The target is a winged helix DNA-binding protein from an Actinomycetes bacterium.

Target sequence: MRKEVSSEDQAAQSIHLLSRHAHVLLILVKDPMVTIREISFVLDVTERTVLRILNQLEEQGFLRIERRGRNNSYRVLLDAESSSRFEKGCTVRDVVGLVKSQEHINEEPVEGI

Starting binder sequence: SRREEALRIMDLFLFLPGPSERALRKVGRELAEVAGEEEFERALDAAYRANGGKAKEVKEKIRRFFREAKQ

This is the structural model for those sequences.
């Protein structure tokens, strides 16, 4: 059985403004065909941890996982609302919008479009 | 393919940068095995701009680790 990394160790290094669940949702909105290995690489967590997060997100109604032969496809339910009383009324669409609006604050120009 | 996967991971780091330098080093090494320097630089710049041009530190770290692996 693998040892769990304590939350105290992670908290002592830095704080996160967005949860890992939010990070996974943002990735899935960006690329619905992303693989578990790719998510694991980006977030620097085990594939088992990625699977646990994906299952939790599906269980709570934030996404659907569709098996397509060798690949998964993910459907993010953008209008799903957080059940947290601290985030009441906040949807996945709201989180995505916050991240995209910060792109326009960035000083480097966006080419294309 | 390994090249396509490495390029997609790079794109994801520039979209939603991970906290881990270890992961950035891994993708830099993977890219160095599958892409030449000119192809890498074009893909890196394109992915950086396509993702809003906000992850400059991540872009520079990926480039550094790519070049280290090419030595």
């Amino acid at each position: 059985m693998r040892k769990e990394v304590s939350s105290e160790d992670q908290a002592a290094q830095s704080i996160h403004l967005l949860s890992r669940h939010a990070h996974v949702l943002l990735i899935l909105v960006k690329d619905p065909m992303v693989t578990i290995r790719e998510i694991s690489f980006v977030l620097d967590v085990t594939e088992r941890t990625v699977l646990r997060i994906l299952n939790q997100l599906e269980e709570q109604g934030f996404l659907r996982i569709e098996r397509r032969g060798r690949n998964n496809s993910y459907r993010v339910l953008l209008d799903a609302e957080s059940s947290s009383r601290f985030e009441k009324g906040c949807t996945v669409r709201d989180v995505v919008g916050l991240v995209k609006s910060q792109e326009h604050i960035n000083e480097e120009p966006v080419e294309g479009i | 393919s390994r090249r396509e996967e490495a390029l997609r991971i790079m794109d994801l780091f520039l979209f939603l940068p991970g906290p881990s330098e270890r992961a950035l080093r891994k993708v830099g090494r993977e890219l160095a095995e599958v892409a030449g320097e000119e192809e890498f630089e074009r893909a890196l710049d394109a992915a950086y701009r396509a993702n809003g041009g906000k992850a400059k530190e991540v872009k520079e770290k990926i480039r550094r680790f790519f070049r280290e692996a090419k030595q």

All the complexes described here were modeled, and every binding outcome is a prediction drawn from them rather than a measurement.

Adding L16→S/N51→A to the starting binder was predicted to make binding much weaker. Binder L16, in the loop after helix 1, had rested against target H23, L26 and I27, while N51 in helix 3 had hydrogen-bonded to target K30. With both side chains cut back, no reliable bound arrangement emerged. The lost hydrophobic surface, the lost hydrogen bond or both could have been responsible. The starting binder remained the working design.

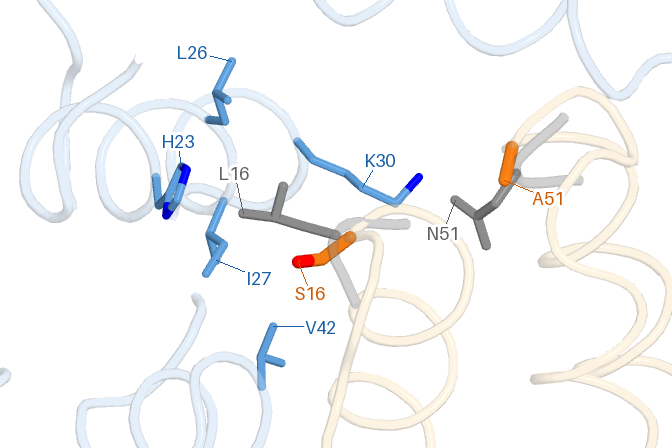
L16→S/N51→A near target H23, L26, I27 and K30, with old side chains in gray, new ones in orange and target residues in blue. Throughout, dashed lines are the polar contacts of just the one model drawn; the text goes by what most predictions agree on, which may be fewer bonds.

K26→R/K54→E likely made the binder tighter than the working design. In helix 2, K26 had lacked a stable partner, whereas R26 lay against target F41, a ring that suits arginine's flat guanidinium group. Loop residue K54 had grazed target V99, and E54 made no lasting contact. The binder also shifted: its R8 gained a salt bridge to target D31 and a hydrogen bond to the backbone of target M33, and its F15 backbone bonded to target K100. Meanwhile, F15 left target L26 and L16 left target H23. Neither replacement could be credited alone, and both were carried forward in the new working design.

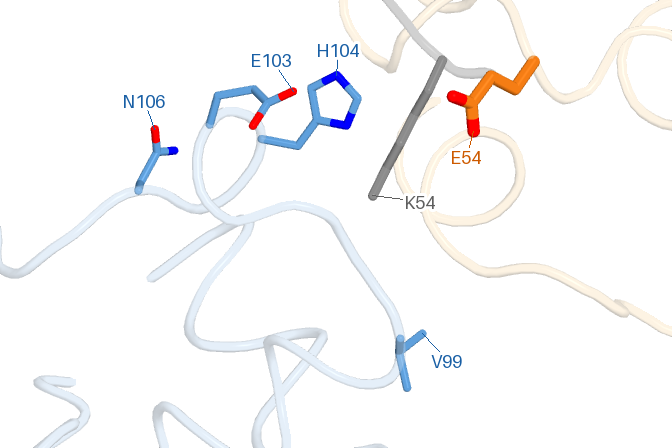
K54→E, shown with target V99, E103, H104 and N106.

Due to I9→W, the modeled interaction was severely undermined. Binder I9, in helix 1, had sat against target E38 and F41, and tryptophan touched the same residues. Contacts around it changed, however: binder E5 lost its packing against target R37 and R8 lost its bond to target M33, while F15 and N51 picked up contacts. The large ring probably did not fit without disturbing how the helix lay. I9 was kept.

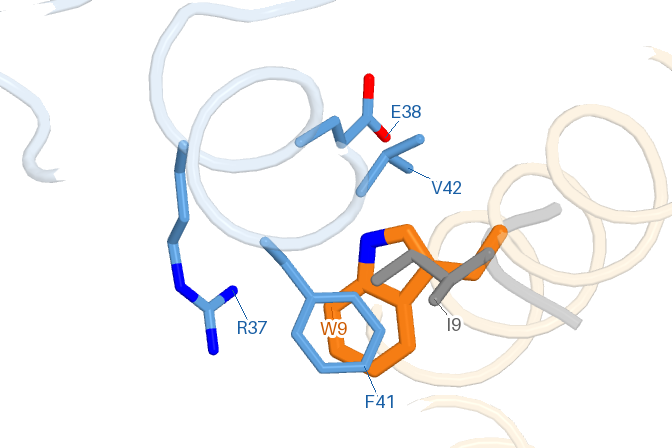
I9→W, shown with target R37, E38, F41 and V42.

With E21→Y/N51→Y, predicted binding to the target moved sharply downward. Binder E21 in helix 2 had touched target S7, and N51 had supplied its hydrogen bond to target K30. The design with two tyrosines could not be placed on the target with confidence. A bulky ring may have been a poor substitute for the small amide at position 51, but position 21 could also have been to blame. Neither replacement was kept.

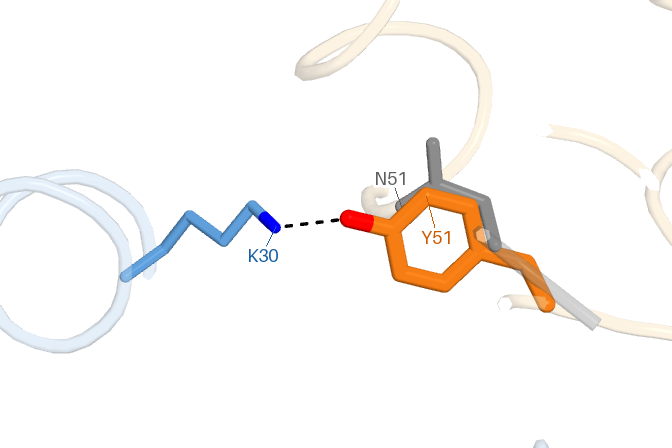
N51→Y, shown with target K30.

The computed outcome of L16→A for engagement of the target was a large loss. Leucine had covered target L26 and I27, while alanine held no stable contact. Binder F15 settled against target L26 but lost its backbone bond to target K100. This single replacement suggested that position 16 needed a hydrophobic side chain long enough to reach the patch, in keeping with the earlier design that put serine there. L16 stayed.

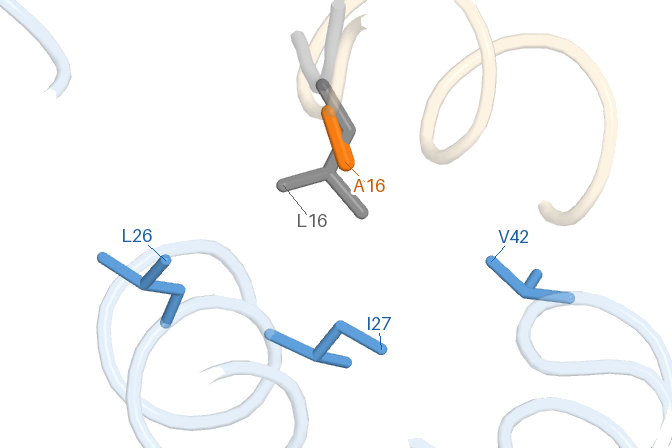
L16→A, shown with target L26, I27 and V42.

Relative to the working design, E54→P was expected to make a poorer binder of the target. The glutamate had no steady partner, and proline only brushed target Q102. The losses lay elsewhere, in the hydrogen bonds from binder N51 to target K30 and from binder R8 to target M33. Proline restricts the backbone, so it may have reshaped the loop and displaced nearby N51. E54 was retained.

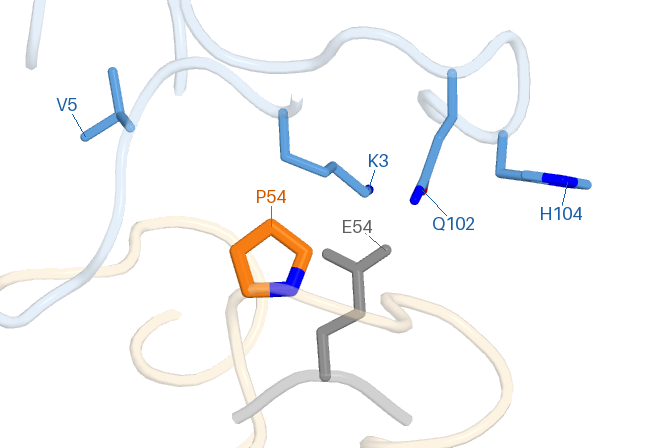
E54→P, shown with target K3, V5, Q102 and H104.

Adding L12→R was predicted to weaken binding greatly. Binder L12, in helix 1, had nestled against target I27 and V42, and with arginine there the model found no dependable complex. Burying a charge between hydrophobic side chains is costly because it gives up water without gaining a partner, which probably explained the result. The replacement was dropped.

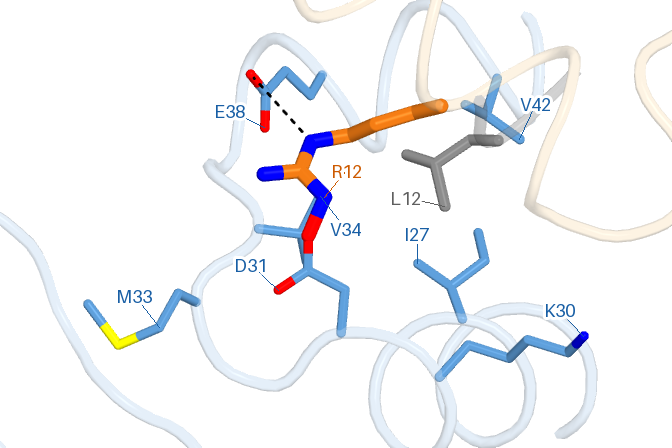
L12→R, shown with target I27, K30, D31, V42 and neighboring residues.

L12→Q likely made the binder far looser as well. Glutamine is uncharged and closer to leucine in size, yet it too gave no credible pose in place of leucine's contacts with target I27 and V42. Charge alone therefore seemed not to be the problem, and a polar amide also appeared unsuited to this greasy spot. The working design kept L12.

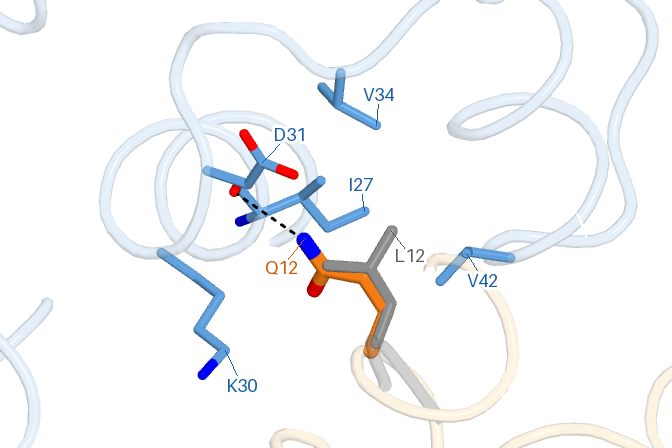
L12→Q, shown with target I27, K30, D31, V34 and V42.

Due to R26→N, the predicted interaction was undermined. Asparagine still touched target F41, as the binder's arginine had, and no other contact changed, so the contacts alone did not explain the loss. A short, neutral side chain may cover the ring less well and cannot form a cation–π interaction with it. R26 was retained, and the result hinted that it had contributed to the earlier gain.

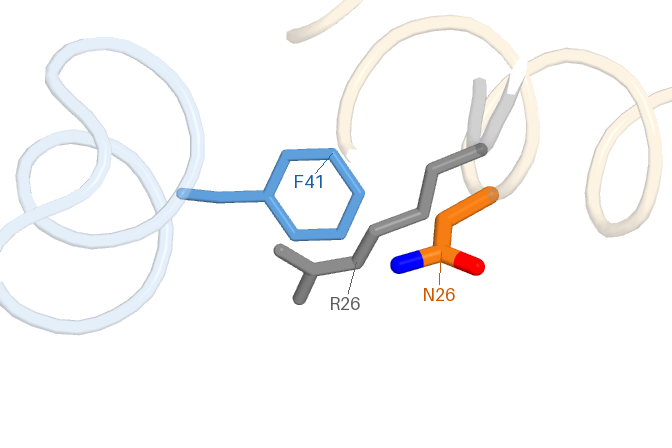
R26→N, shown with target F41.

For I9→Y/R26→K, the direction of computed binding was steeply downward. Y9 still met target E38 and F41, and K26 lay against F41 in place of arginine. However, binder E5 no longer packed against target R37 or E38, and R8 lost its bond to target M33. This resembled the disturbance seen with tryptophan at position 9, although the return to lysine might have added to the loss. Both replacements were discarded.

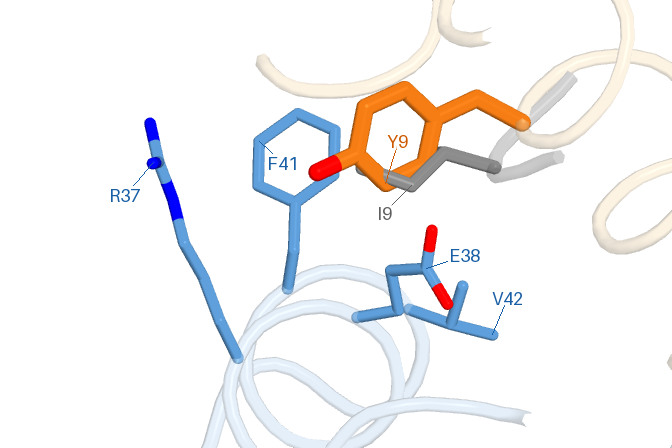
I9→Y, shown with target R37, E38, F41 and V42.

The modeled outcome of R8→E/G52→K was a loss of engagement. Binder R8, in helix 1, had formed salt bridges with target D31 and E38 and a hydrogen bond to the M33 backbone. Glutamate instead set a negative charge beside those same acids. In the binder's loop, G52 had made no stable contact and K52 only skimmed target H104. Repulsion at position 8 was the likelier cause, though the two changes were not separated. The working design was unchanged.

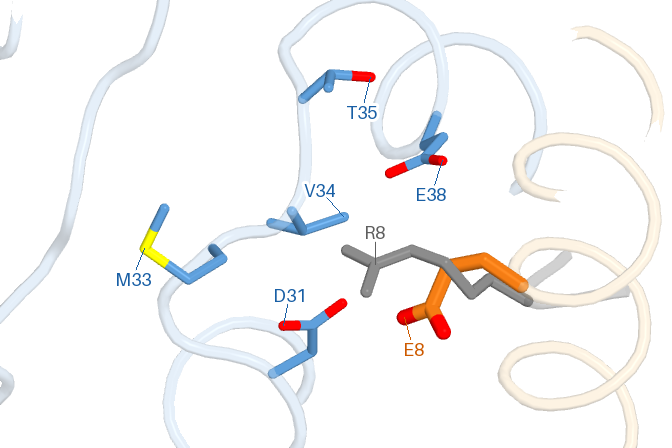
R8→E, shown with target D31, M33, V34, T35 and E38.

Relative to the working design, R22→F/K61→Q gave a roughly equivalent predicted binder. R22 in helix 2 had formed a salt bridge with target D44, which phenylalanine gave up without finding another partner. Position 61, in helix 4, had no steady target contact with either side chain. The salt bridge thus looked dispensable, perhaps because exposed ion pairs compete with water, unless Q61 offset its loss. The pair was not adopted.

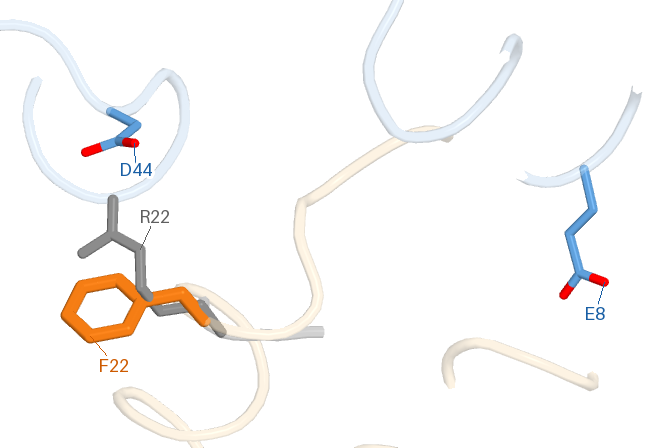
R22→F, shown with target E8 and D44.

Adding E5→Y was expected to make binding weaker. Early in helix 1, binder E5 had formed a salt bridge with target R37, despite lying near the like-charged E38. Tyrosine touched both and also reached target F41, but it could not form the ion pair. Binder L12 also lost contact with target I27, and R8 with target M33. The added aromatic contact apparently did not repay these losses, and E5 stayed.

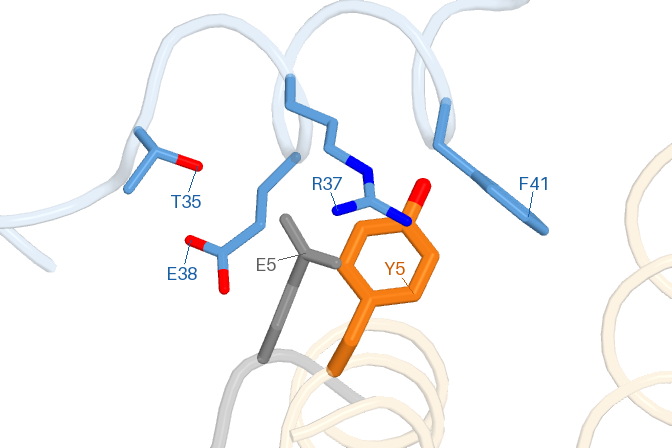
E5→Y, shown with target T35, R37, E38 and F41.

E5→R/R22→Y likely made a much looser binder. R5 touched target E38 but placed a positive charge beside target R37, turning an attraction into a repulsion. Y22 gave up the salt bridge to target D44, and binder R8 lost its links to target D31 and M33. Since a design with an aromatic residue at position 22 had already been tolerated, the charge reversal was the stronger suspect. Neither replacement was carried forward.

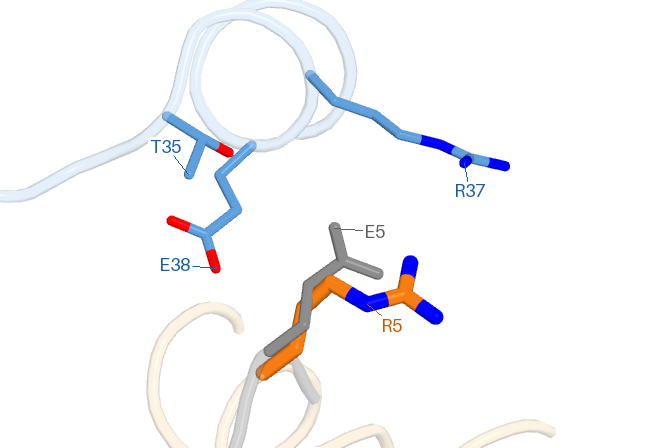
E5→R, shown with target T35, R37 and E38.

Due to R8→F, the computed interaction was badly undermined. Phenylalanine could supply neither arginine's salt bridges to target D31 and E38 nor its hydrogen bond to the M33 backbone, and no convincing complex was obtained. Together with the glutamate design, this suggested that the acidic patch favored a positive, hydrogen-bonding partner. R8 was kept.

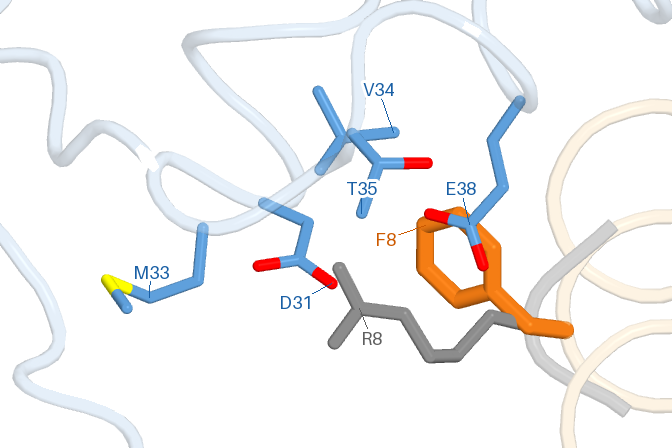
R8→F, shown with target D31, M33, V34, T35 and E38.

With I9→F, predicted binding fell a long way. Where the binder's isoleucine had fitted against target E38 and F41, phenylalanine left the binder without a well-defined placement. Because this ring is entirely nonpolar, the polar groups of tryptophan and tyrosine were unlikely to be the common problem. Aromatic size and shape offered the more consistent explanation, and I9 again stayed.

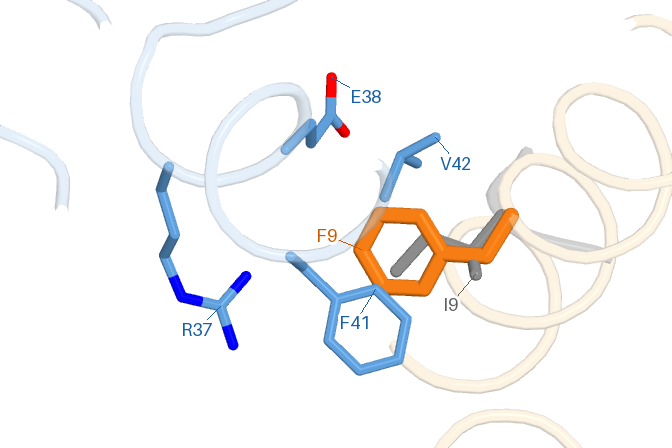
I9→F, shown with target R37, E38, F41 and V42.

The predicted outcome of I9→W/F15→E for engagement was a heavy loss. Binder F15, at the end of helix 1, had leaned on target K30 and K100, with its backbone hydrogen-bonded to K100. Glutamate might in principle pair with those lysines, but this design yielded no trustworthy pose. W9 had already been very damaging alone, so the result said little about position 15. Both replacements were set aside.

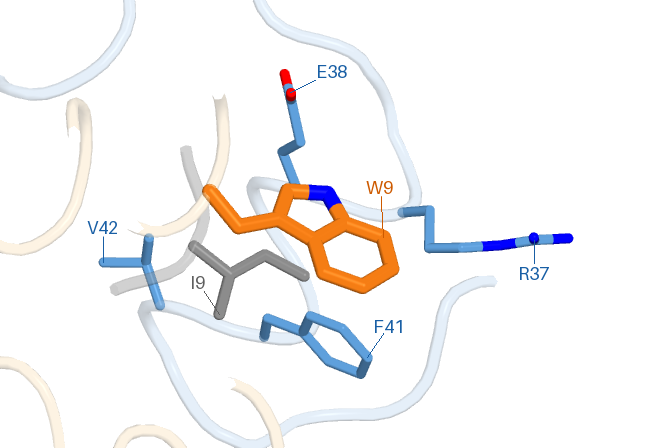
I9→W, shown with target R37, E38, F41 and V42.

Relative to the working design, L12→V made a far poorer binder in the model. Valine still touched target I27 and V42, and binder F15 even gained contact with target H104, so the contacts did not account for the size of the drop. Being shorter and branched next to the backbone, valine may have filled the space less well and favored the helix less. Taken with the arginine and glutamine designs, this suggested that position 12 needed leucine's shape as well as its hydrophobicity. L12 remained.

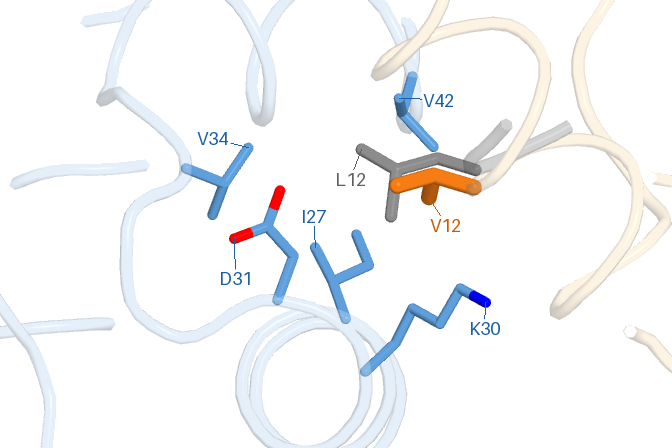
L12→V, shown with target I27, K30, D31, V34 and V42.

Adding A6→L was predicted to make binding tighter. The alanine in binder helix 1 had made no steady contact, whereas leucine reached target F41, probably covering more of its hydrophobic ring. Binder I9 also gained contact with target V42, and F15 with target L26. R8 lost its links to target D31 and M33 while keeping its salt bridge to E38, so those links were apparently not essential. L6 was carried into the working design.

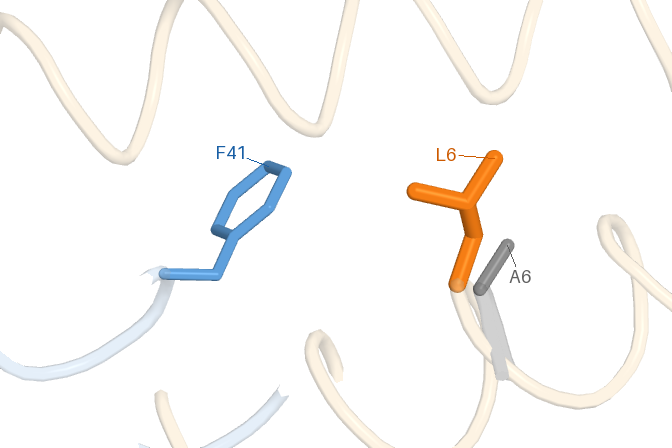
A6→L, shown with target F41.

The best design overall carried A6→L/K26→R/K54→E. It was predicted to bind far better than the starting binder, and its interface was modeled with confidence.

Final binder sequence: SRREELLRIMDLFLFLPGPSERALRRVGRELAEVAGEEEFERALDAAYRANGGEAKEVKEKIRRFFREAKQ

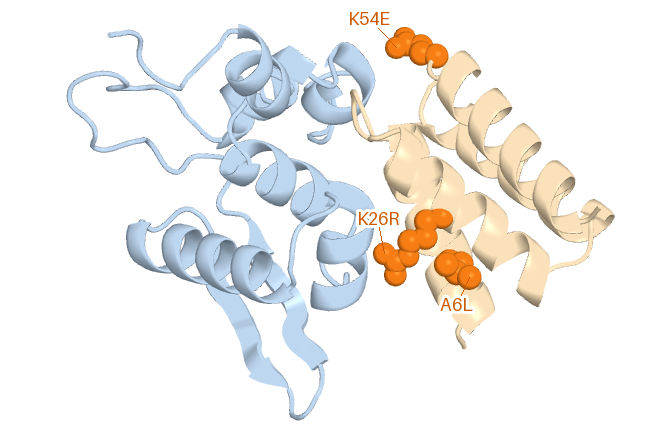
The whole final complex, with the target in pale blue, the binder in pale orange and the side chains that differ from the start as orange spheres.

For this target, the predictions favored a close hydrophobic fit over its L26, I27, F41 and V42, supplied mainly by the binder's first helix and the following loop. They favored isoleucine at binder position 9 and leucine at 12 and 16, and they rewarded covering target F41 with leucine at 6 and, probably, arginine at 26. Binder F13, F15, P17 and V27 completed the modeled packing, though none was tested alone.

Around this core, the predictions favored complementary charges: glutamate at binder position 5 facing target R37, and arginine at 8 facing target E38. Binder D11 and N51 paired with target K30, and S20 and R22 with target D44, although the R22 salt bridge appeared expendable. The choices they disfavored were aromatic rings at binder positions 5, 8 and 9, polar or shorter side chains at 12, small ones at 16, asparagine at 26, proline at 54, and charge reversals beside the target's R37 or its acidic D31 and E38.